# Mutating an antibody Fv against a DUF3253 protein

The target is a DUF3253 domain-containing protein from Acidobacteriaceae.

Target sequence: MKREESTIRATILHLLKQRGEGKTICPSEVARAIAGDTRSDWEPWMEPIRNVAAGMADEGRLQITQRGHPVNAATAKGPIRLRLP

Starting Fv, numbered sequentially along each chain: VH: QVQLVQSGAEVKKPGSSVKVSCKASGGKFFILGLSWVRQAPGQGLEWMGGINLILDTTNYAQKFQGRVTITADESTSTAYMELSSLRSEDTAVYYCARLDFTDTDDDDDEPGLEIIWGQGTTVTVSS VL: QSALTQPASVSASPGQSITISCTGTSSDFIDYNSVSWYQQHPGKAPKLLIFDDDKRESGVSHRFSGSKSGNTASLTISGLQAEDEADYYCSSGLSGNHKVFGTGTKVTVL

Predicted starting complex, target first:
Amino acid sequence: MKREESTIRATILHLLKQRGEGKTICPSEVARAIAGDTRSDWEPWMEPIRNVAAGMADEGRLQITQRGHPVNAATAKGPIRLRLP
Amino acid sequence: QVQLVQSGAEVKKPGSSVKVSCKASGGKFFILGLSWVRQAPGQGLEWMGGINLILDTTNYAQKFQGRVTITADESTSTAYMELSSLRSEDTAVYYCARLDFTDTDDDDDEPGLEIIWGQGTTVTVSS
Amino acid sequence: QSALTQPASVSASPGQSITISCTGTSSDFIDYNSVSWYQQHPGKAPKLLIFDDDKRESGVSHRFSGSKSGNTASLTISGLQAEDEADYYCSSGLSGNHKVFGTGTKVTVL
């Protein structure tokens, strides 16, 4: 759990840096970067990633959006995007 | 746009080693990972191994286990593949290849992949 | 070693459609993994055509389409043209970040 959380945090930040300033990523990119491109391997990472991203947003280290608008990750339904604040 | 530029062709003797480089241009490093694939003359594509920089892991095809080493240098945005104990059967074109996710609209939770190949490096092993 | 089987060759006349199959050697091999398709002309690096089973790479003609059903993936080339003469490879990921390539199919335009 703690090791997984630190891996998720590092992955989010590395992908955002690689994507470029002002750009976004989605949680499935994080999952596939960690677990590979096989759906049965990466899909279980989706819920932990959303939870970690929500925590990062609460700390002010991440912004979570939906259709370009900030959302509350705990209540948002459907696809979300992650970006640097 | 990222481009992968590989080191030049090499001629090697049996029993020696070769180290091929693959440099990412365009200011981006391949953090998601990078694979090495070879193709002997008249043959198909053969995956040799890959490196995942996020997990700090390398994976090698069983055929090459013990002879191949894949490394990366983040400061120079360069990956390396070293193949030891060369034989004539190792004569091939060696490619690096990288997967990148494409940025899509905010409604897409399974973005597409972009695969970027290096130009290939010919390694000839002969007496 | 190769877990993905393709026909060795396929030929057709210009304007016809062809389909190249890609079948896993164990059940569910293709079913659980994303499949990509590559085109390779002689002396050139492979070029991505199809990823995630059925998505076309940017700049790839709509004459190329991919599909997947069970443990078999397919690449269809409609309206066959002379420049389509090349080798075609499928690939799939295995658990643990392995990549596996199909045996390759030589397409000949008659």

Every structure and effect here comes from computed predictions of the interface, not from measurement.

## Trial 1: heavy R98S

The predicted interface with heavy R98S is about as good as that of the starting design, which remains the reference. The arginine only grazes target Q18, and serine makes no lasting contact, so there is probably little to lose.

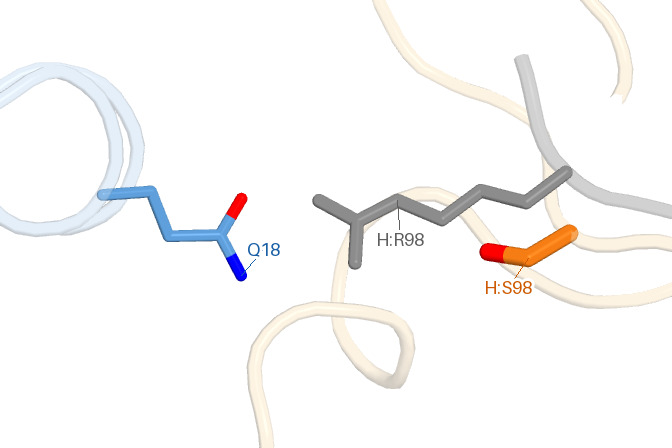
Heavy R98S beside target Q18, with the old side chain gray, the new one orange and the target blue. These views use one predicted model apiece and draw its polar contacts as dashes; the text counts only contacts that most of the models share.

## Trial 2: light N97H

The light N97H variant is predicted to bind about as well as the reference and is not kept. Asparagine and histidine both brush target A35 and G36 from CDR-L3, and the ring finds no new partner.

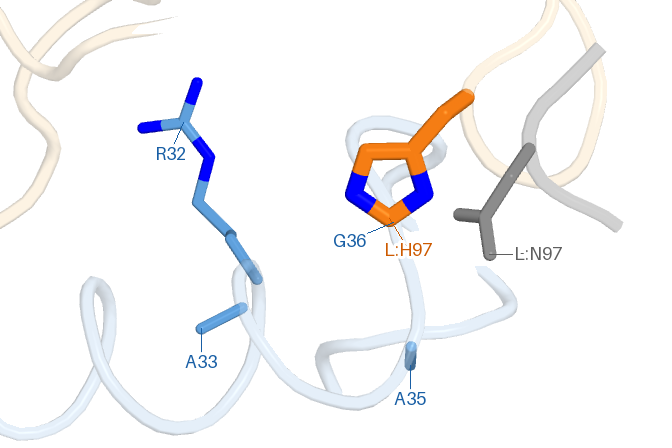
Light N97H with target R32, A33, A35 and G36.

## Trial 3: light Y32H

The binder with light Y32H is predicted to outbind the reference and replaces it. In CDR-L1, tyrosine skims target T38 and R39, while histidine skims only R39.

Elsewhere, heavy N52 gains a hydrogen bond to the target I34 backbone, heavy L99 meets target D37, and heavy D103 pairs with target K23, while heavy P111 loses a backbone hydrogen bond to target R32. The benefit may come indirectly, from how the loops settle.

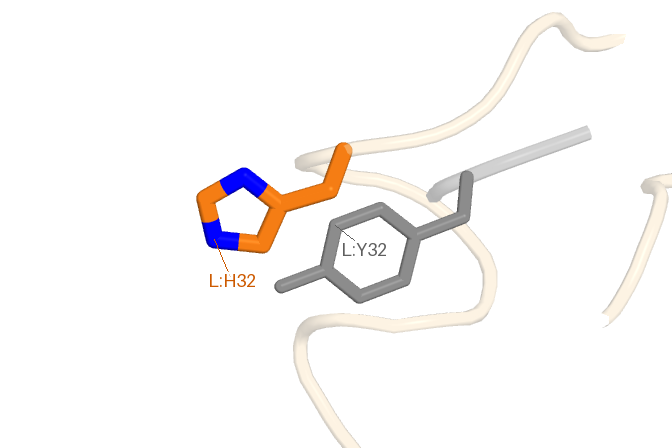
Light Y32H, with no target residue near enough to draw.

## Trial 4: light N97R

The modelled interface with light N97R is worse than the reference's, so asparagine stays. In this reference it hydrogen-bonds to the target A35 backbone and, through its own backbone, to target D41. Arginine loses both bonds and merely grazes D41, suggesting that the long side chain fits poorly despite the nearby acid.

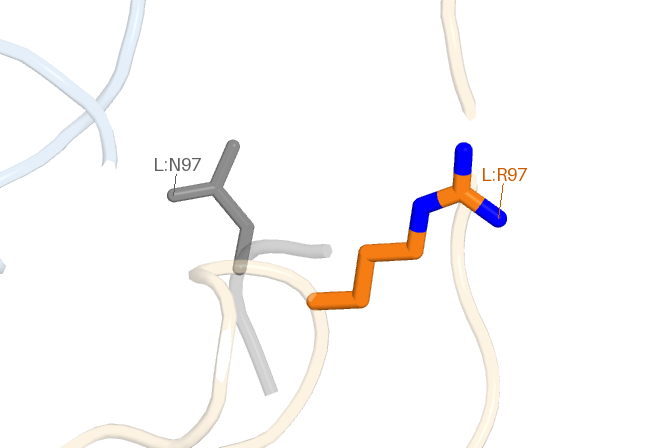
Light N97R, with the old binder laid onto the new pose and no target residue in drawing range.

## Trial 5: heavy L55F

The heavy L55F variant is expected to bind less avidly than the reference and is dropped. Leucine in CDR-H2 rests against target I34. Phenylalanine keeps that contact and reaches target T7, but heavy I31 leaves target H14 and heavy D106 loses its hydrogen bond to target T24. The added bulk may shift other loops.

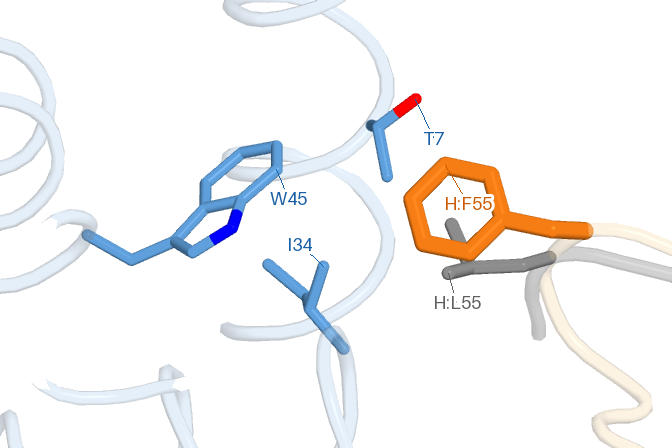
Heavy L55F among target T7, I34 and W45.

## Trial 6: heavy D105Y

With heavy D105Y, the binder is predicted to underperform the reference, which stands. The CDR-H3 aspartate lies at the fringe of target R81, whereas tyrosine has no stable partner. Packing on target R32, A33 and D37 also thins. An acid may suit the nearby arginine even without a salt bridge.

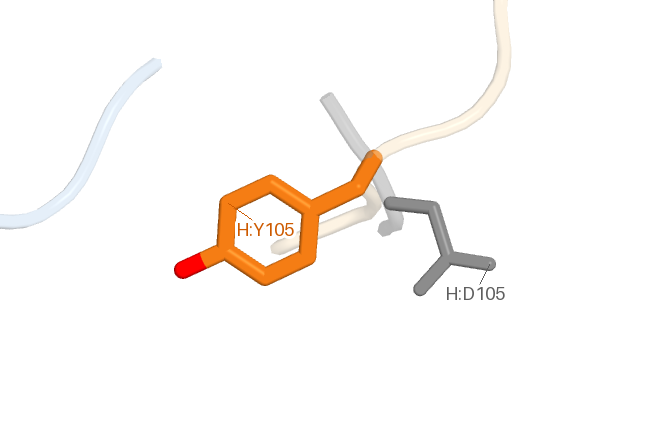
Heavy D105Y, with no target residue close enough to show.

## Trial 7: heavy E110Y

Heavy E110Y gives a better predicted interface than the reference and is carried forward. In this reference, the CDR-H3 glutamate has only glancing contact with target C26, S28 and R32. Tyrosine keeps those and adds an equally faint one with target R81. The contacts do not explain the gain.

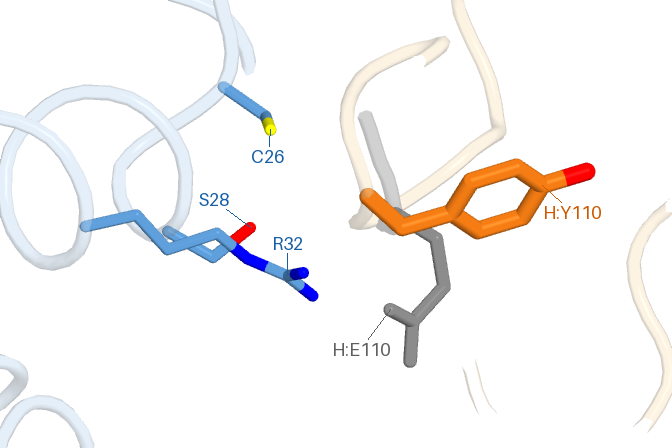
Heavy E110Y near target C26, S28 and R32.

## Trial 8: heavy L32F

The heavy L32F variant is predicted to bind more avidly and becomes the reference. Leucine in CDR-H1 packs only against target A33, while phenylalanine also covers target H14 and L15. The broad ring plausibly buries more of this helical surface. Heavy N52 also gains a hydrogen bond to the target A33 backbone, and heavy D103 a salt bridge to target R81.

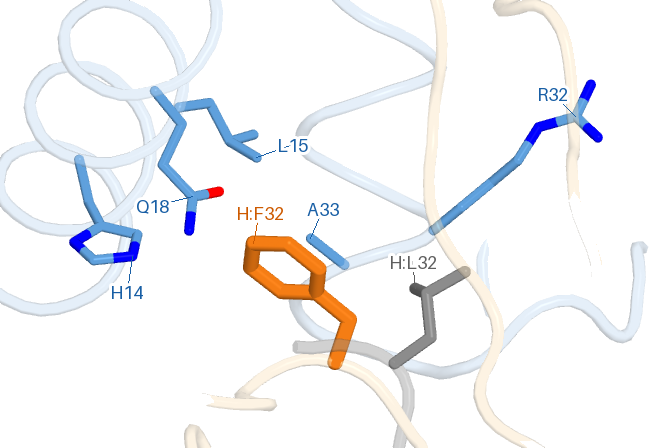
Heavy L32F with target H14, L15, Q18, R32 and A33.

## Trial 9: light S95G

The binder with light S95G falls short of the reference in the prediction, so serine stays. Serine in CDR-L3 lightly touches target T38, S40 and D41, and glycine no longer reaches S40. Light N97 loses its bond to the target A35 backbone and heavy D103 its bridge to target R81, although light K99 gains a bridge to target D37. Glycine may loosen the loop.

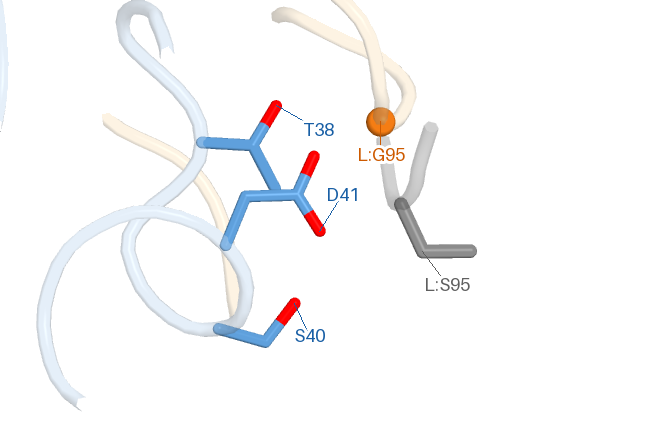
Light S95G beside target T38, S40 and D41.

## Trial 10: heavy G33H + I54T + T102V

The computed interface for heavy G33H + I54T + T102V is better, and all three mutations enter the reference. Where glycine made no lasting contact, heavy H33 in CDR-H1 hydrogen-bonds to the backbone of target R32, A33 and G36 and packs against the latter two.

In CDR-H2, heavy T54 trades isoleucine's packing on target A33 for a hydrogen bond to its backbone, while staying against target I34. Heavy V102, like the threonine before it, only brushes target R19. Satisfying exposed backbone at the end of a target helix is a plausible source of the gain, but no mutation is tested alone.

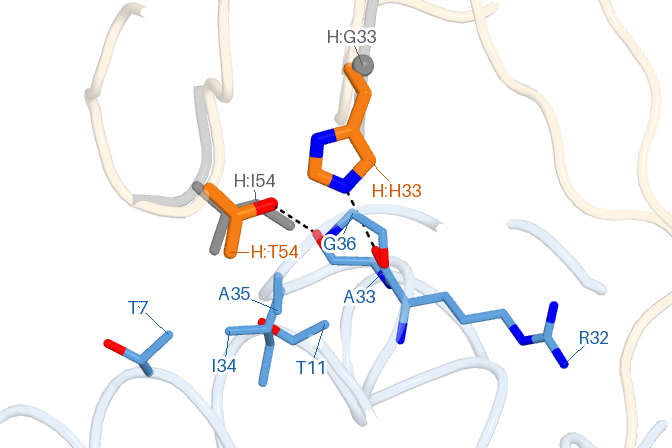
Heavy I54T and G33H with target T7, T11 and R32 through G36.

## Trial 11: light N97G

The light N97G variant is expected to bind about as well as the reference, which is retained. Glycine gives up the hydrogen bond to target A35 but keeps the backbone bond to target D41. The asparagine side chain thus seems dispensable, and the earlier arginine penalty may reflect a disturbed backbone.

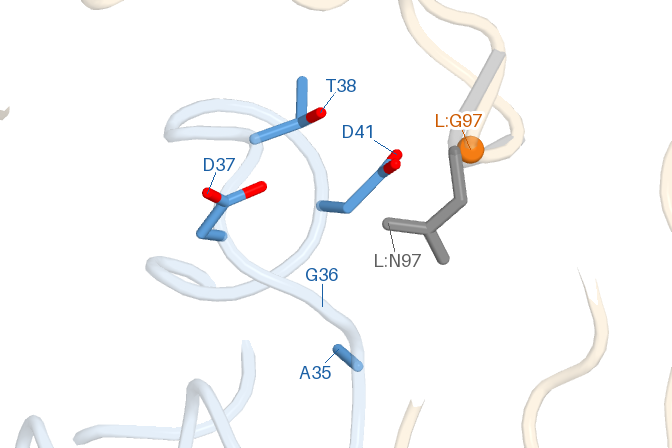
Light N97G with target A35 through T38 and D41.

## Trial 12: heavy D106R

The binder with heavy D106R is predicted to match the reference and is not adopted. The CDR-H3 aspartate hydrogen-bonds to target T24 and forms a salt bridge with target R81. Arginine replaces these with a backbone hydrogen bond to R81. Heavy D103 loses two salt bridges, but new contacts from heavy F101 to target L15 and heavy V102 to target R19 may compensate.

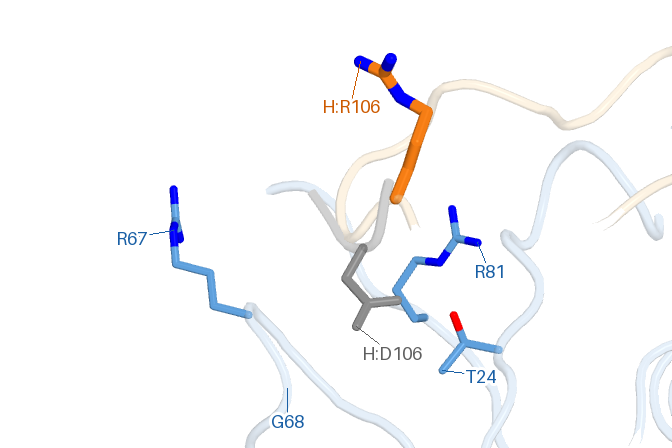
Heavy D106R near target T24, R67, G68 and R81.

## Trial 13: heavy D106S

The predicted interface for heavy D106S is about level with the reference, so aspartate stays. Serine likewise exchanges the bonds to target T24 and R81 for a backbone bond to R81. With acidic, basic and neutral residues faring alike, charge here appears to matter little.

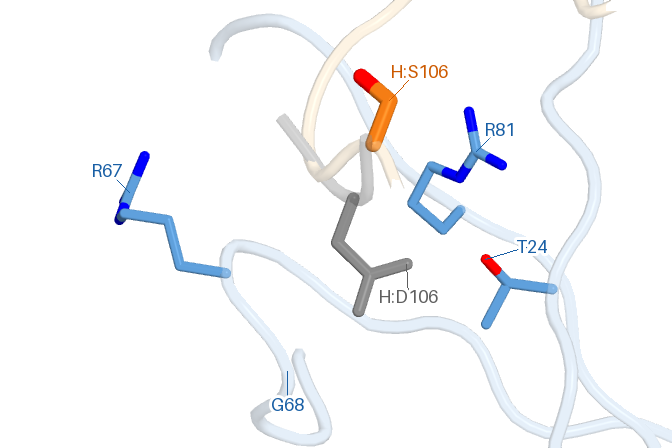
Heavy D106S near target T24, R67, G68 and R81.

## Trial 14: heavy F32E

The heavy F32E variant is predicted to bind less avidly than the reference and is discarded. Glutamate loses the ring's packing against target H14 and L15 and scarcely reaches target A33. Together with the leucine comparison, this suggests that the site rewards a large nonpolar surface.

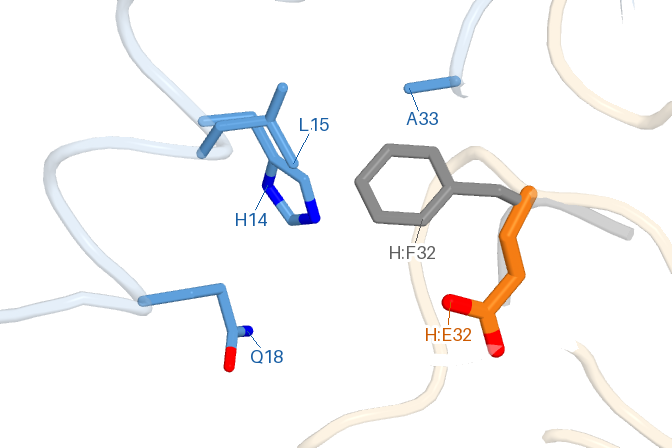
Heavy F32E with target H14, L15, Q18 and A33.

## Trial 15: heavy F101Q + light L94S + light N97V

With heavy F101Q + light L94S + light N97V, the binder is predicted to fall far below the reference, and none is kept. Beforehand, heavy F101 lies against target E29, R32 and A33, light L94 grazes target T38 and D41, and light N97 bonds to target A35 and D41. The variant cannot be placed reliably on the target, so its contacts are unknown. Losing the ring may contribute, but the three effects cannot be separated.

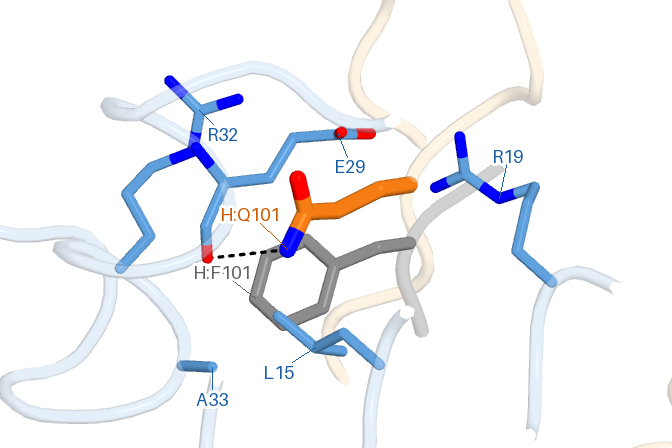
Heavy F101Q with target L15, R19, E29, R32 and A33.

## Trial 16: heavy F101H

The modelled interface with heavy F101H is far worse than the reference's, so phenylalanine stays. Histidine holds target E29 but loses target R32 and A33. Further along CDR-H3, heavy D103, T104 and D105 each lose a bond to target R81. A smaller, more polar ring seems unable to anchor the loop on this helix.

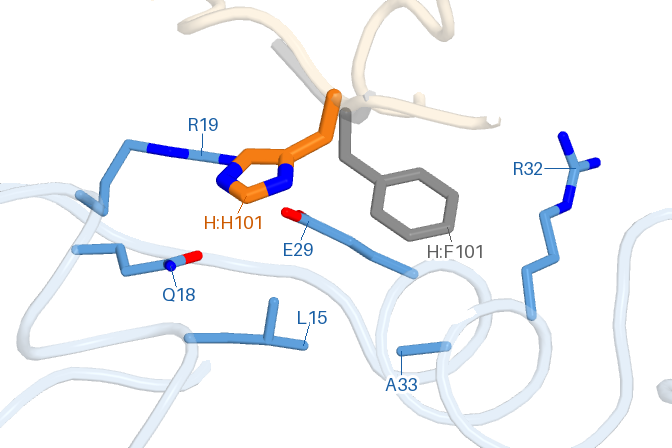
Heavy F101H among target L15, Q18, R19, E29, R32 and A33.

## Trial 17: heavy Y110L

The heavy Y110L variant is expected to bind about as well as the reference, which keeps its tyrosine. Of the faint contacts with target C26, S28, R32 and R81, leucine retains only the last. The earlier gain here may owe more to removing glutamate than to adding a ring.

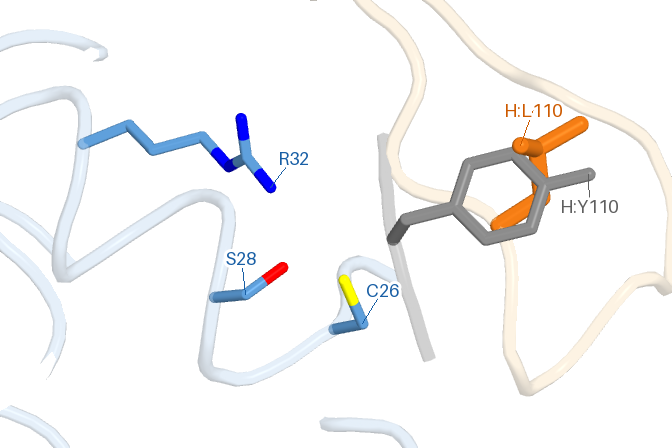
Heavy Y110L near target C26, S28 and R32.

## Trial 18: heavy F30Y + H33L + L99F

The binder with heavy F30Y + H33L + L99F is predicted to underperform the reference by a wide margin and is set aside. Heavy Y30 keeps target H14 and adds target Q18, and heavy F99 packs against target D37 as leucine did. Heavy L33 cannot make histidine's side-chain hydrogen bonds and only skims target G36 and D37. That loss is a plausible cause, though it is not isolated.

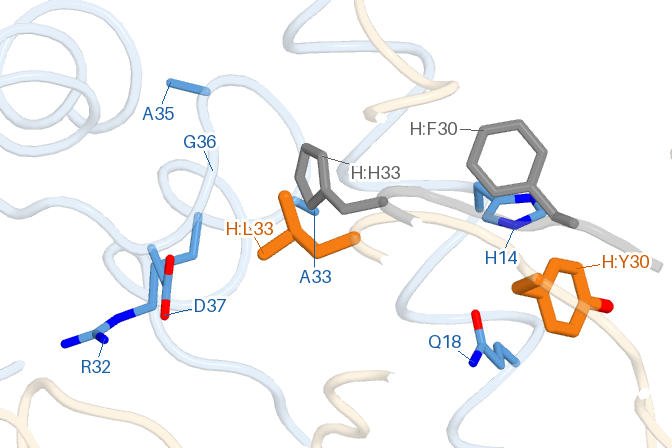
Heavy H33L and F30Y with target H14, Q18, R32, A33, G36 and D37.

## The resulting design

The best design carries light Y32H and heavy L32F + G33H + I54T + T102V + E110Y. Its interface is confidently modelled and predicted to be far better than the starting one.

Final sequence: VH: QVQLVQSGAEVKKPGSSVKVSCKASGGKFFIFHLSWVRQAPGQGLEWMGGINLTLDTTNYAQKFQGRVTITADESTSTAYMELSSLRSEDTAVYYCARLDFVDTDDDDDYPGLEIIWGQGTTVTVSS VL: QSALTQPASVSASPGQSITISCTGTSSDFIDHNSVSWYQQHPGKAPKLLIFDDDKRESGVSHRFSGSKSGNTASLTISGLQAEDEADYYCSSGLSGNHKVFGTGTKVTVL

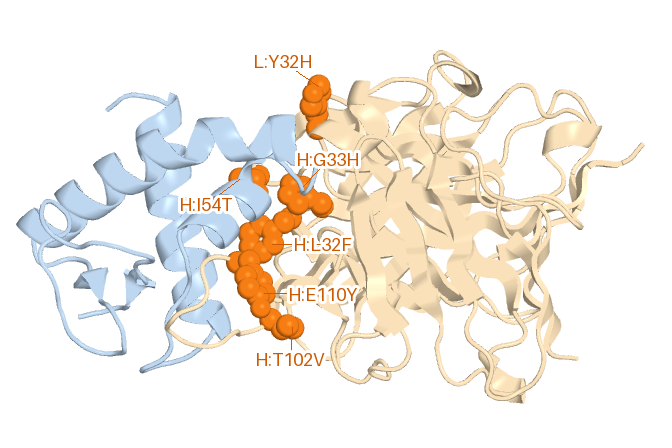
The whole final complex, with the target pale blue, the binder pale orange and the mutated side chains as orange spheres.

## What the predictions favor

The interface centers on the target helix around E29 to I34 and on neighboring target H14 and L15. The predictions favor large nonpolar rings here, with phenylalanine at both heavy 32 and heavy 101. At the helix end they favor side chains that hydrogen-bond to the target backbone, namely heavy H33 and T54, although that evidence comes from combined mutations.

Around this core, acidic CDR-H3 residues face target R19 and R81, and CDR-L3 meets target A35, D37 and D41. Heavy 106 tolerates varied charge, heavy 110 does better with the uncharged residues tried, and light 32 prefers histidine to tyrosine.

The changes to avoid are polar or charged replacements for the two central phenylalanines, bulky rings at heavy 55 or 105, glycine at light 95 and arginine at light 97.